# Interface substitutions in a nanobody designed against an Acinetobacter LprI-like protein

The target was the lysozyme inhibitor LprI-like N-terminal domain-containing protein from Acinetobacter.

Target sequence: MMKKSLLILTLAMSSEIYAAQICAKSANSFEATECLDKEVKRLRTELNTIYKKVYKQTEARKELDTAQKSWSNYKDQQCGDFVSVDSGYSPSTMIFNLDCQVTLLKQRIEFLKSL

Starting nanobody, numbered sequentially along the chain: QVQLQESGGGLVAAGGSLRLSCAASGNTSDIRNMGWYRQAPGKERELVASINSGGGTKYADSVKGRFTISRDNAKNTVYLAMASLKPEDTAVYYCAAGLFLGFDEPISEEEFYDYWGQGTQVTVSS

All structures and changes in binding were predicted by computation, and none was measured in the laboratory.

## 1. L99V and D104M

Both substitutions lay in the binder's CDR3 loop, where L99 grazed target K52 and D104 rested against target K69. Their predicted effect on binding was strongly unfavorable, so the starting design remained the current lead. No reliable complex emerged to show whether the shorter side chain or the lost charge was responsible.

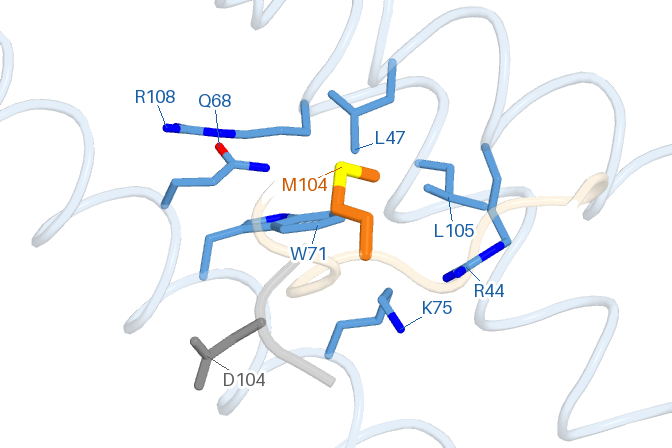
D104M is overlaid on the earlier pose, with the old side chain gray, the new one orange, and target residues including Q68, W71 and K75 blue. Here and below, any dashes link polar atoms that lie close in one sampled model; the discussion ignores those that don't recur across predictions.

## 2. F100I and E109W

In CDR3, F100 lay against target K52, Y55 and K56, while E109 formed a salt bridge with target R44. Introducing F100I and E109W sharply decreased predicted affinity. The candidate could not be placed with confidence. Tryptophan cannot replace glutamate's charge, which may have contributed.

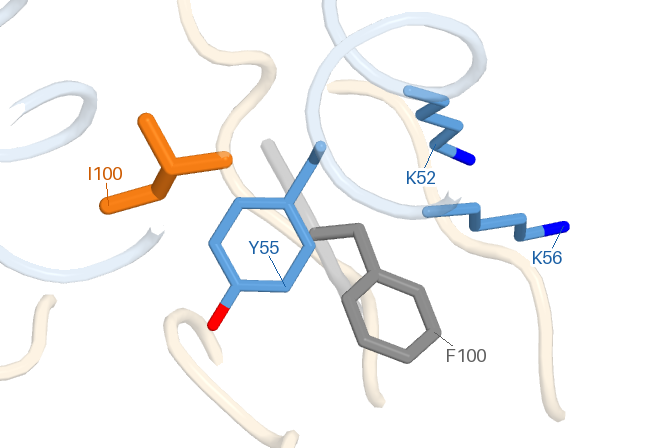
F100I is overlaid on the earlier pose beside target K52, Y55 and K56.

## 3. I107F and D114E

CDR3 residue I107 made marginal contact with target R44, and D114 paired with the charge of target K52. Judged against the current lead, the computed effect was a large reduction in binding. The new contacts were uncertain. Since glutamate kept the charge, added length or bulk at either position was a plausible cause.

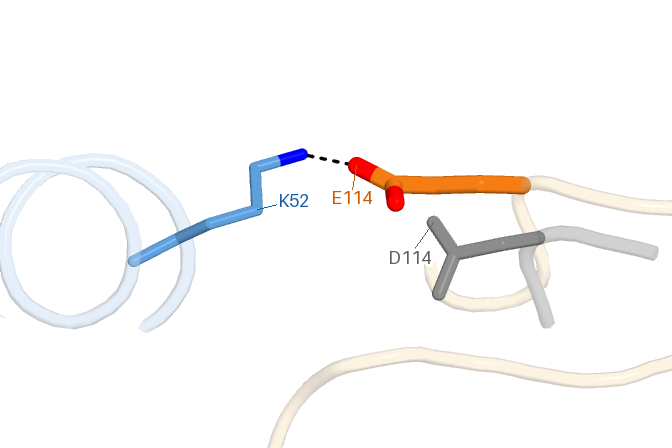
D114E is shown with target K52.

## 4. R32F and E111Y

In CDR1, R32 formed a hydrogen bond to target Y55 and a salt bridge to D65, while CDR3 residue E111 hydrogen-bonded to target T45. As modelled, the two aromatic replacements appeared to impair binding severely. No dependable pose was found, and the cost could not be assigned to either one.

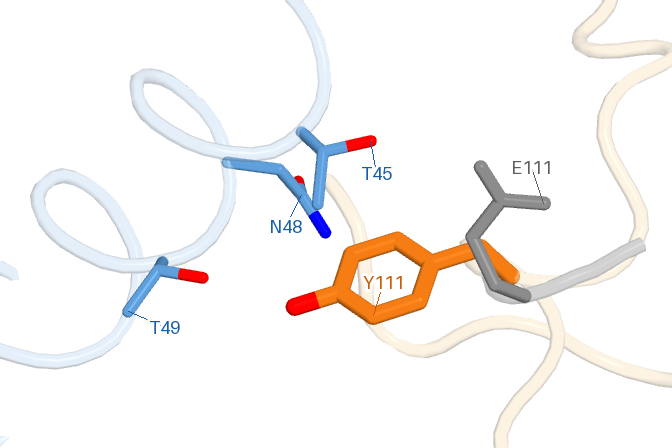
E111Y is overlaid on the earlier pose near target T45, N48 and T49.

## 5. R32P and L101F

Proline replaced R32, the partner of target Y55 and D65, and phenylalanine replaced CDR3 residue L101, which brushed target N48, Y51 and K52. This candidate was predicted to bind far less tightly than the current lead. Its placement was unresolved, but proline may have distorted CDR1, or the ring may have crowded CDR3.

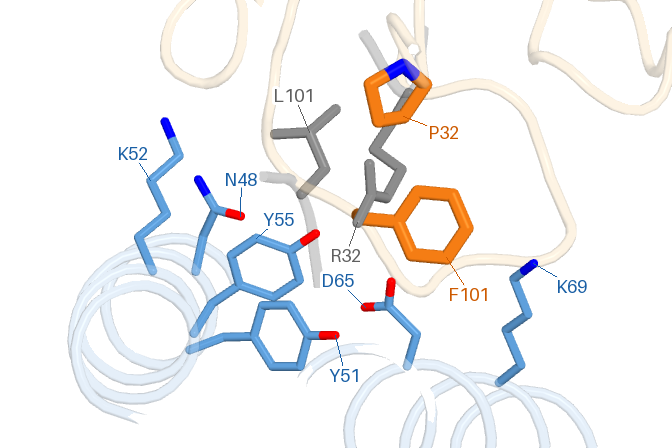
R32P and L101F are overlaid on the earlier pose near target N48, Y51, Y55 and D65.

## 6. R32H and L101I

Histidine replaced the binder arginine that engaged target Y55 and D65, and isoleucine replaced the leucine that skimmed target N48, Y51 and K52. The predicted effect was strongly favorable, and this candidate became the current lead.

The binder shifted. H32 had no stable target contact, whereas I101 packed against target N48 and Y51 and hydrogen-bonded through its backbone to Q68. Binder D30 settled against target Y55 and the similarly charged D65. Binder F100 left target Y55 and K56, and G102 lost its backbone bond to target N48. Isoleucine branches close to the backbone and may have reshaped the loop usefully, although neither substitution was tested alone. The R32 salt bridge appeared dispensable.

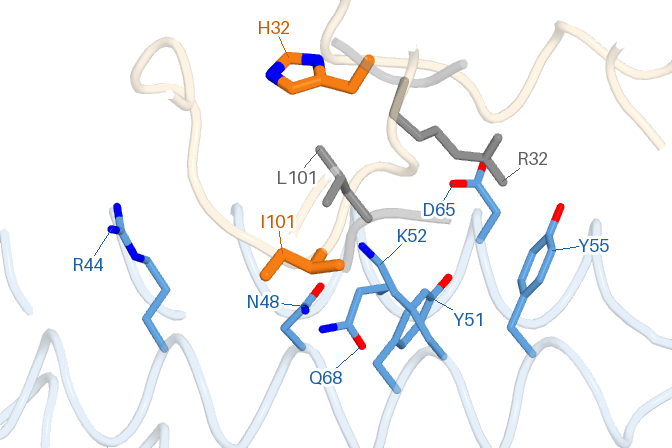
R32H and L101I are shown with target residues including N48, Y51, D65 and Q68.

## 7. F100T and G102L

In the current lead's CDR3, F100 lay against target Q68, K69 and S72, and the G102 backbone hydrogen-bonded to target S72 and K75. Introducing F100T and G102L decreased predicted affinity, and neither was kept.

In another shifted pose, T100 contacted target Y51 and hydrogen-bonded to D65, while L102 met target N48, Y51 and K52. Binder I101 gained packing against target K69, as did F103 against target W71 and K75, but D30 lost its packing against target Y55 and D65. That loss, or the loss of glycine's flexibility, may have outweighed the gains.

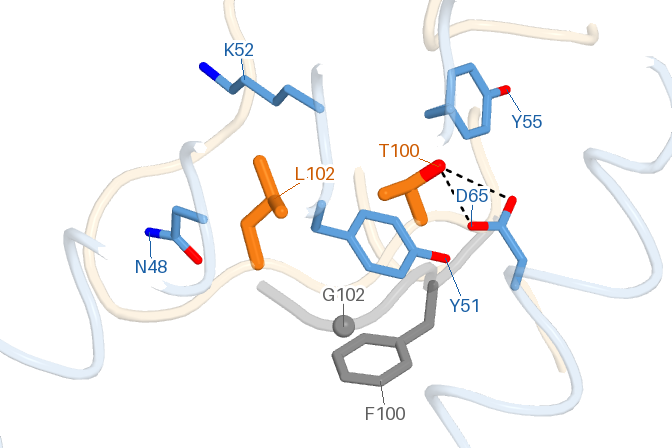
F100T and G102L are shown near target N48, Y51, K52 and D65, with the old binder overlaid on the new pose.

## 8. H32Q and F100A

Binder H32 lacked a steady partner, while F100 contacted target Q68, K69 and S72. Judged against the current lead, the computed effect of H32Q and F100A was an improvement in binding, and both were carried forward.

The pose moved again. Q32 hydrogen-bonded to target D65 and K69, as suits an amide that can both donate and accept. A100 fitted against target Y51, K52 and Y55, with a backbone bond to K52. Binder D30 exchanged its like-charge contact with target D65 for a salt bridge to R61. The I101 and G102 backbones gained bonds to target K69 and N48, respectively, although L99 loosened from target K52. Together, the small alanine and neutral glutamine probably allowed a better polar match to the target's helices.

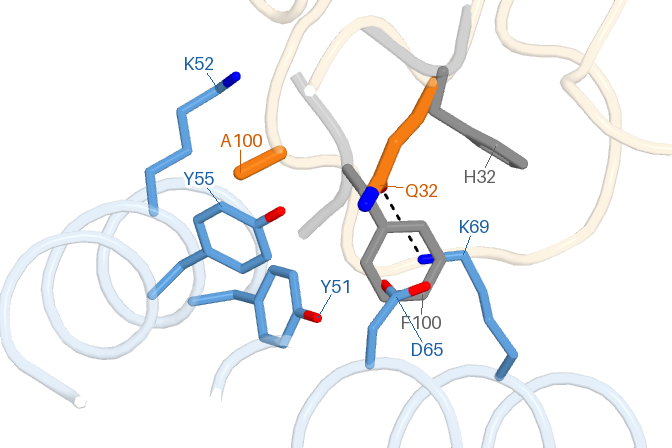
H32Q and F100A are shown near target Y51, K52, Y55, D65 and K69, with the old binder overlaid on the new pose.

## 9. F103R and D114L

CDR3 residue F103 sat among target R44, L47, W71, K75 and L105, and D114 formed a salt bridge with target K52. In the model, this pair of substitutions appeared to weaken binding greatly. No credible pose resulted. Arginine probably suited a hydrophobic patch bordered by positive charges poorly, and leucine could not sustain the salt bridge.

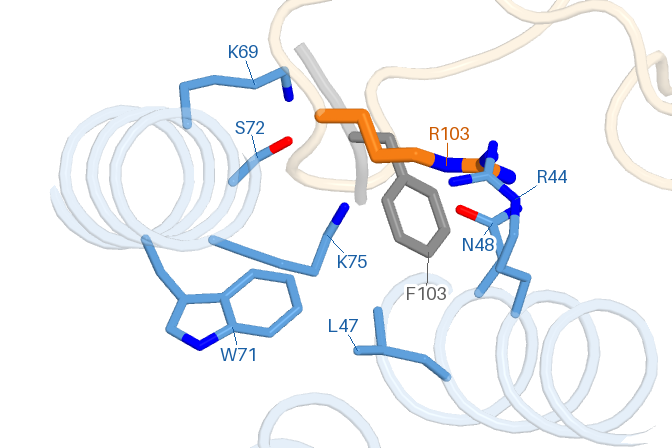
F103R is overlaid on the earlier pose near target R44, L47, W71 and K75.

## 10. A100Q and G102P

Binder A100 nestled against target Y51, K52 and Y55, and the G102 backbone bonded to target N48 and Q68. The candidate was expected to bind much less tightly than the current lead. Its contacts could not be established. Proline restricts the backbone and lacks an amide hydrogen, so it may have disrupted those bonds, while glutamine may have been too large.

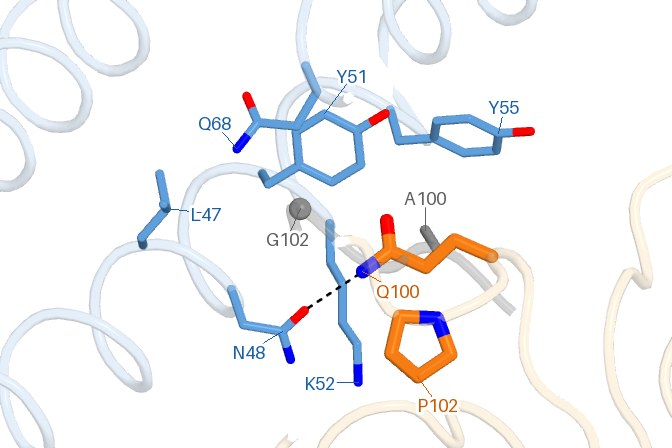
A100Q and G102P are shown with target residues including N48, Y51, Y55 and Q68.

## 11. Q32D and F103Y

Binder Q32 bridged target D65 and K69, and F103 occupied the patch around target L47, W71 and L105. The predicted effect of replacing both was highly unfavorable. Without a trustworthy pose, two explanations remained open: aspartate could have repelled target D65, and tyrosine's hydroxyl could have been costly to bury.

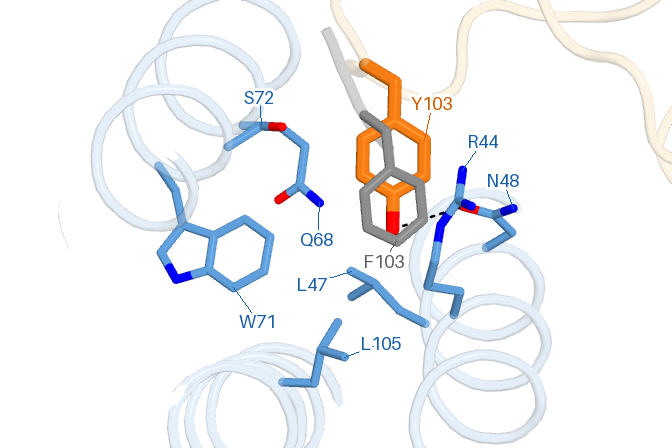
F103Y is shown with target residues including R44, L47, W71 and L105.

## 12. F103I and D104E

Binder F103 covered the same hydrophobic patch, while D104 touched target K69 and N73, hydrogen-bonding to N73 and, through its backbone, to S72. Introducing F103I and D104E greatly decreased predicted affinity. The complex was poorly defined. Both substitutions preserved chemical character, suggesting that shape or reach mattered at one or both positions.

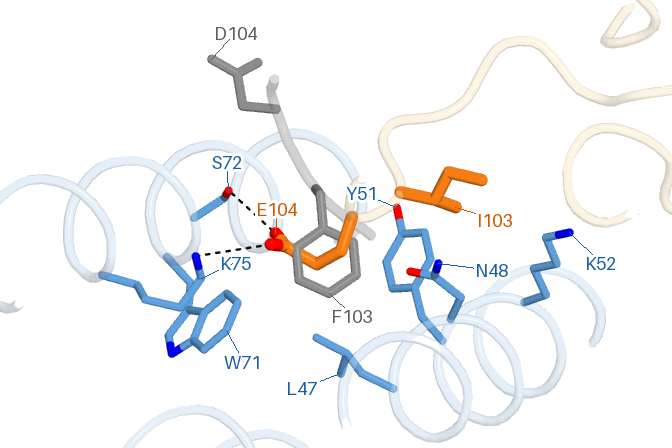
F103I and D104E are shown with target residues including L47, W71, S72 and K75.

## 13. L99H and E111P

Binder L99 made only glancing contact with target K52, and E111 hydrogen-bonded to target T45. Relative to the current lead, the computed effect was a steep reduction in binding. No secure placement was obtained. Proline may have cost both the hydrogen bond and the loop's shape, though histidine could also have contributed.

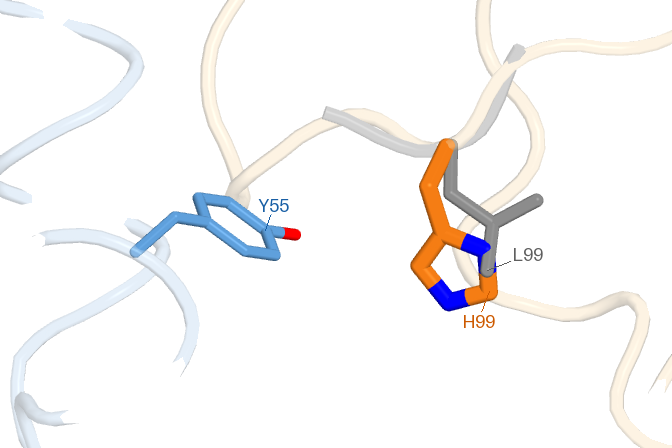
L99H is overlaid on the earlier pose beside target Y55.

## 14. F103Y and E109F

Both original binder residues engaged target R44, F103 by packing and E109 through a salt bridge. When modelled, the substitutions appeared to impair binding heavily. The geometry was uncertain, but an added hydroxyl in nonpolar surroundings and a lost charge pair were both plausible liabilities.

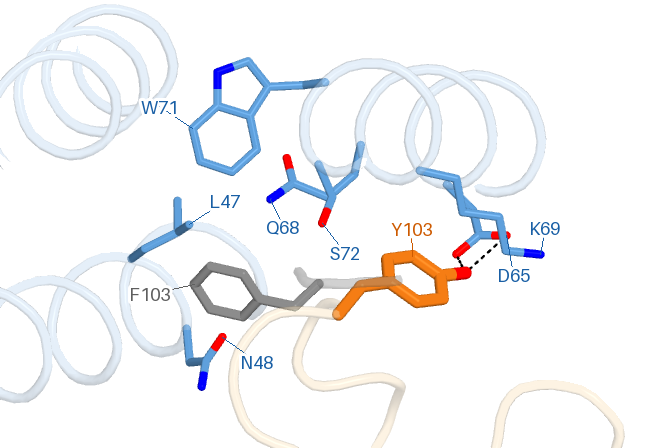
F103Y is shown with target residues including L47, N48, Q68 and W71.

## 15. F103Q and D104Q

Glutamine replaced both binder F103, on the patch around target W71, and D104, beside target K69, S72 and N73. This candidate was predicted to bind far more weakly than the current lead. It had no convincing pose. An amide probably substituted poorly for the nonpolar ring, although the altered neighbor confounded that reading.

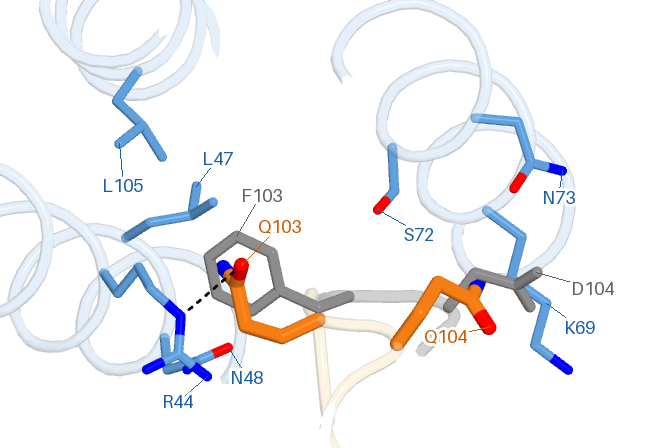
F103Q and D104Q are shown with target residues including L47, S72, N73 and L105.

## 16. A100F and I101F

Binder A100 contacted target Y51, K52 and Y55, and the I101 backbone bonded to target K69. The predicted effect of placing phenylalanine at both positions was very unfavorable. No reliable arrangement emerged, possibly because adjacent rings prevented the loop backbone from approaching the target.

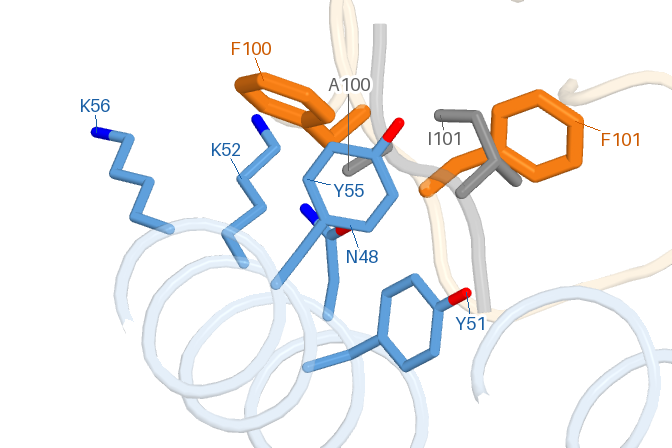
A100F and I101F are shown with target N48, Y51, K52, Y55 and K56.

## 17. I101V and G102L

These binder positions supplied backbone hydrogen bonds, I101 to target K69 and G102 to target N48 and Q68. Introducing I101V and G102L lowered predicted affinity, leaving the current lead in place.

V101 lay against target D65, Q68 and K69, with a backbone bond to D65. L102 contacted target N48 and Y51 but retained only the bond to Q68. Binder Q32 lost its bonds to target D65 and K69, and A100 lost its packing against target K52. The new packing thus seemed to come at the expense of more useful interactions.

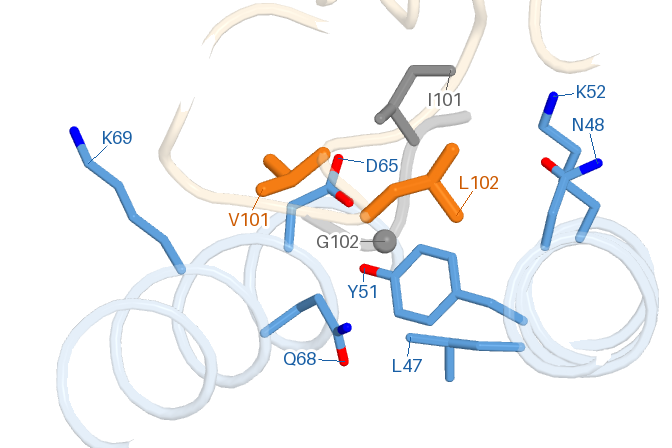
I101V and G102L are shown with target residues including N48, Y51, D65, Q68 and K69.

## 18. Q32K and A100F

Binder Q32 hydrogen-bonded to target D65 and K69, while A100 rested against target Y51, K52 and Y55. Judged against the current lead, the computed effect was a large reduction in binding.

K32 formed a salt bridge with target D65 but no bond to K69, and F100 contacted target K52 and Y55 but not Y51. Binder I101 and D104 lost their hydrogen bonds to target K69 and N73, respectively, and F103 lost contact with target K75. The larger side chains may have unseated the neighboring part of CDR3.

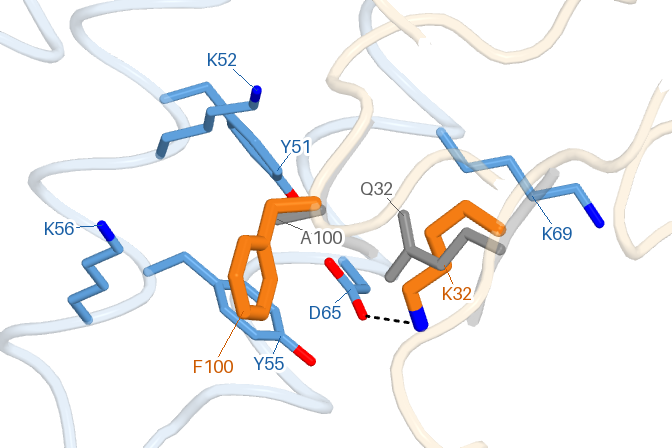
Q32K and A100F are shown with target residues including K52, Y55, D65 and K69.

## The resulting design and the target's preferences

Candidate 8 was the best overall. It differed from the start by R32Q, F100A and L101I, had a confidently modelled interface, and was predicted to bind far better.

Final sequence: QVQLQESGGGLVAAGGSLRLSCAASGNTSDIQNMGWYRQAPGKERELVASINSGGGTKYADSVKGRFTISRDNAKNTVYLAMASLKPEDTAVYYCAAGLAIGFDEPISEEEFYDYWGQGTQVTVSS

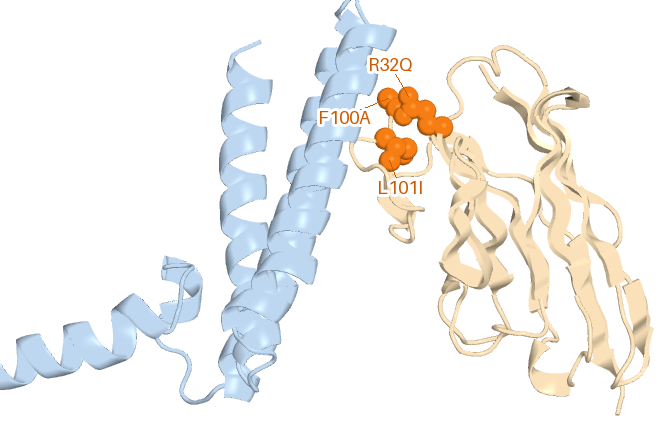
The whole final complex is shown with the target pale blue, the binder pale orange, and side chains that differ from the start as orange spheres.

Because substitutions came in pairs, preferences at single positions remained inferences. The predictions favored a compact A100, I101 and G102 segment in CDR3, whose backbone bonded to target K52, K69, N48 and Q68. Next to it, they favored phenylalanine at 103 against target L47, W71 and L105, and a short aspartate at 104 beside target S72 and N73. In CDR1, neutral Q32 suited the oppositely charged target D65 and K69, while acidic D30 paired with target R61.

The favored design also kept acidic E105 and E109 opposite target R44, D114 opposite target K52, and E111 bonded to target T45, with aromatic F112 against target R44, T45 and N48. Binder D30, E105 and F112 were never varied. The predictions disfavored candidates that added bulk to the compact segment, introduced proline into the loops, replaced L99 or F103, or altered the tested CDR3 acids, even conservatively.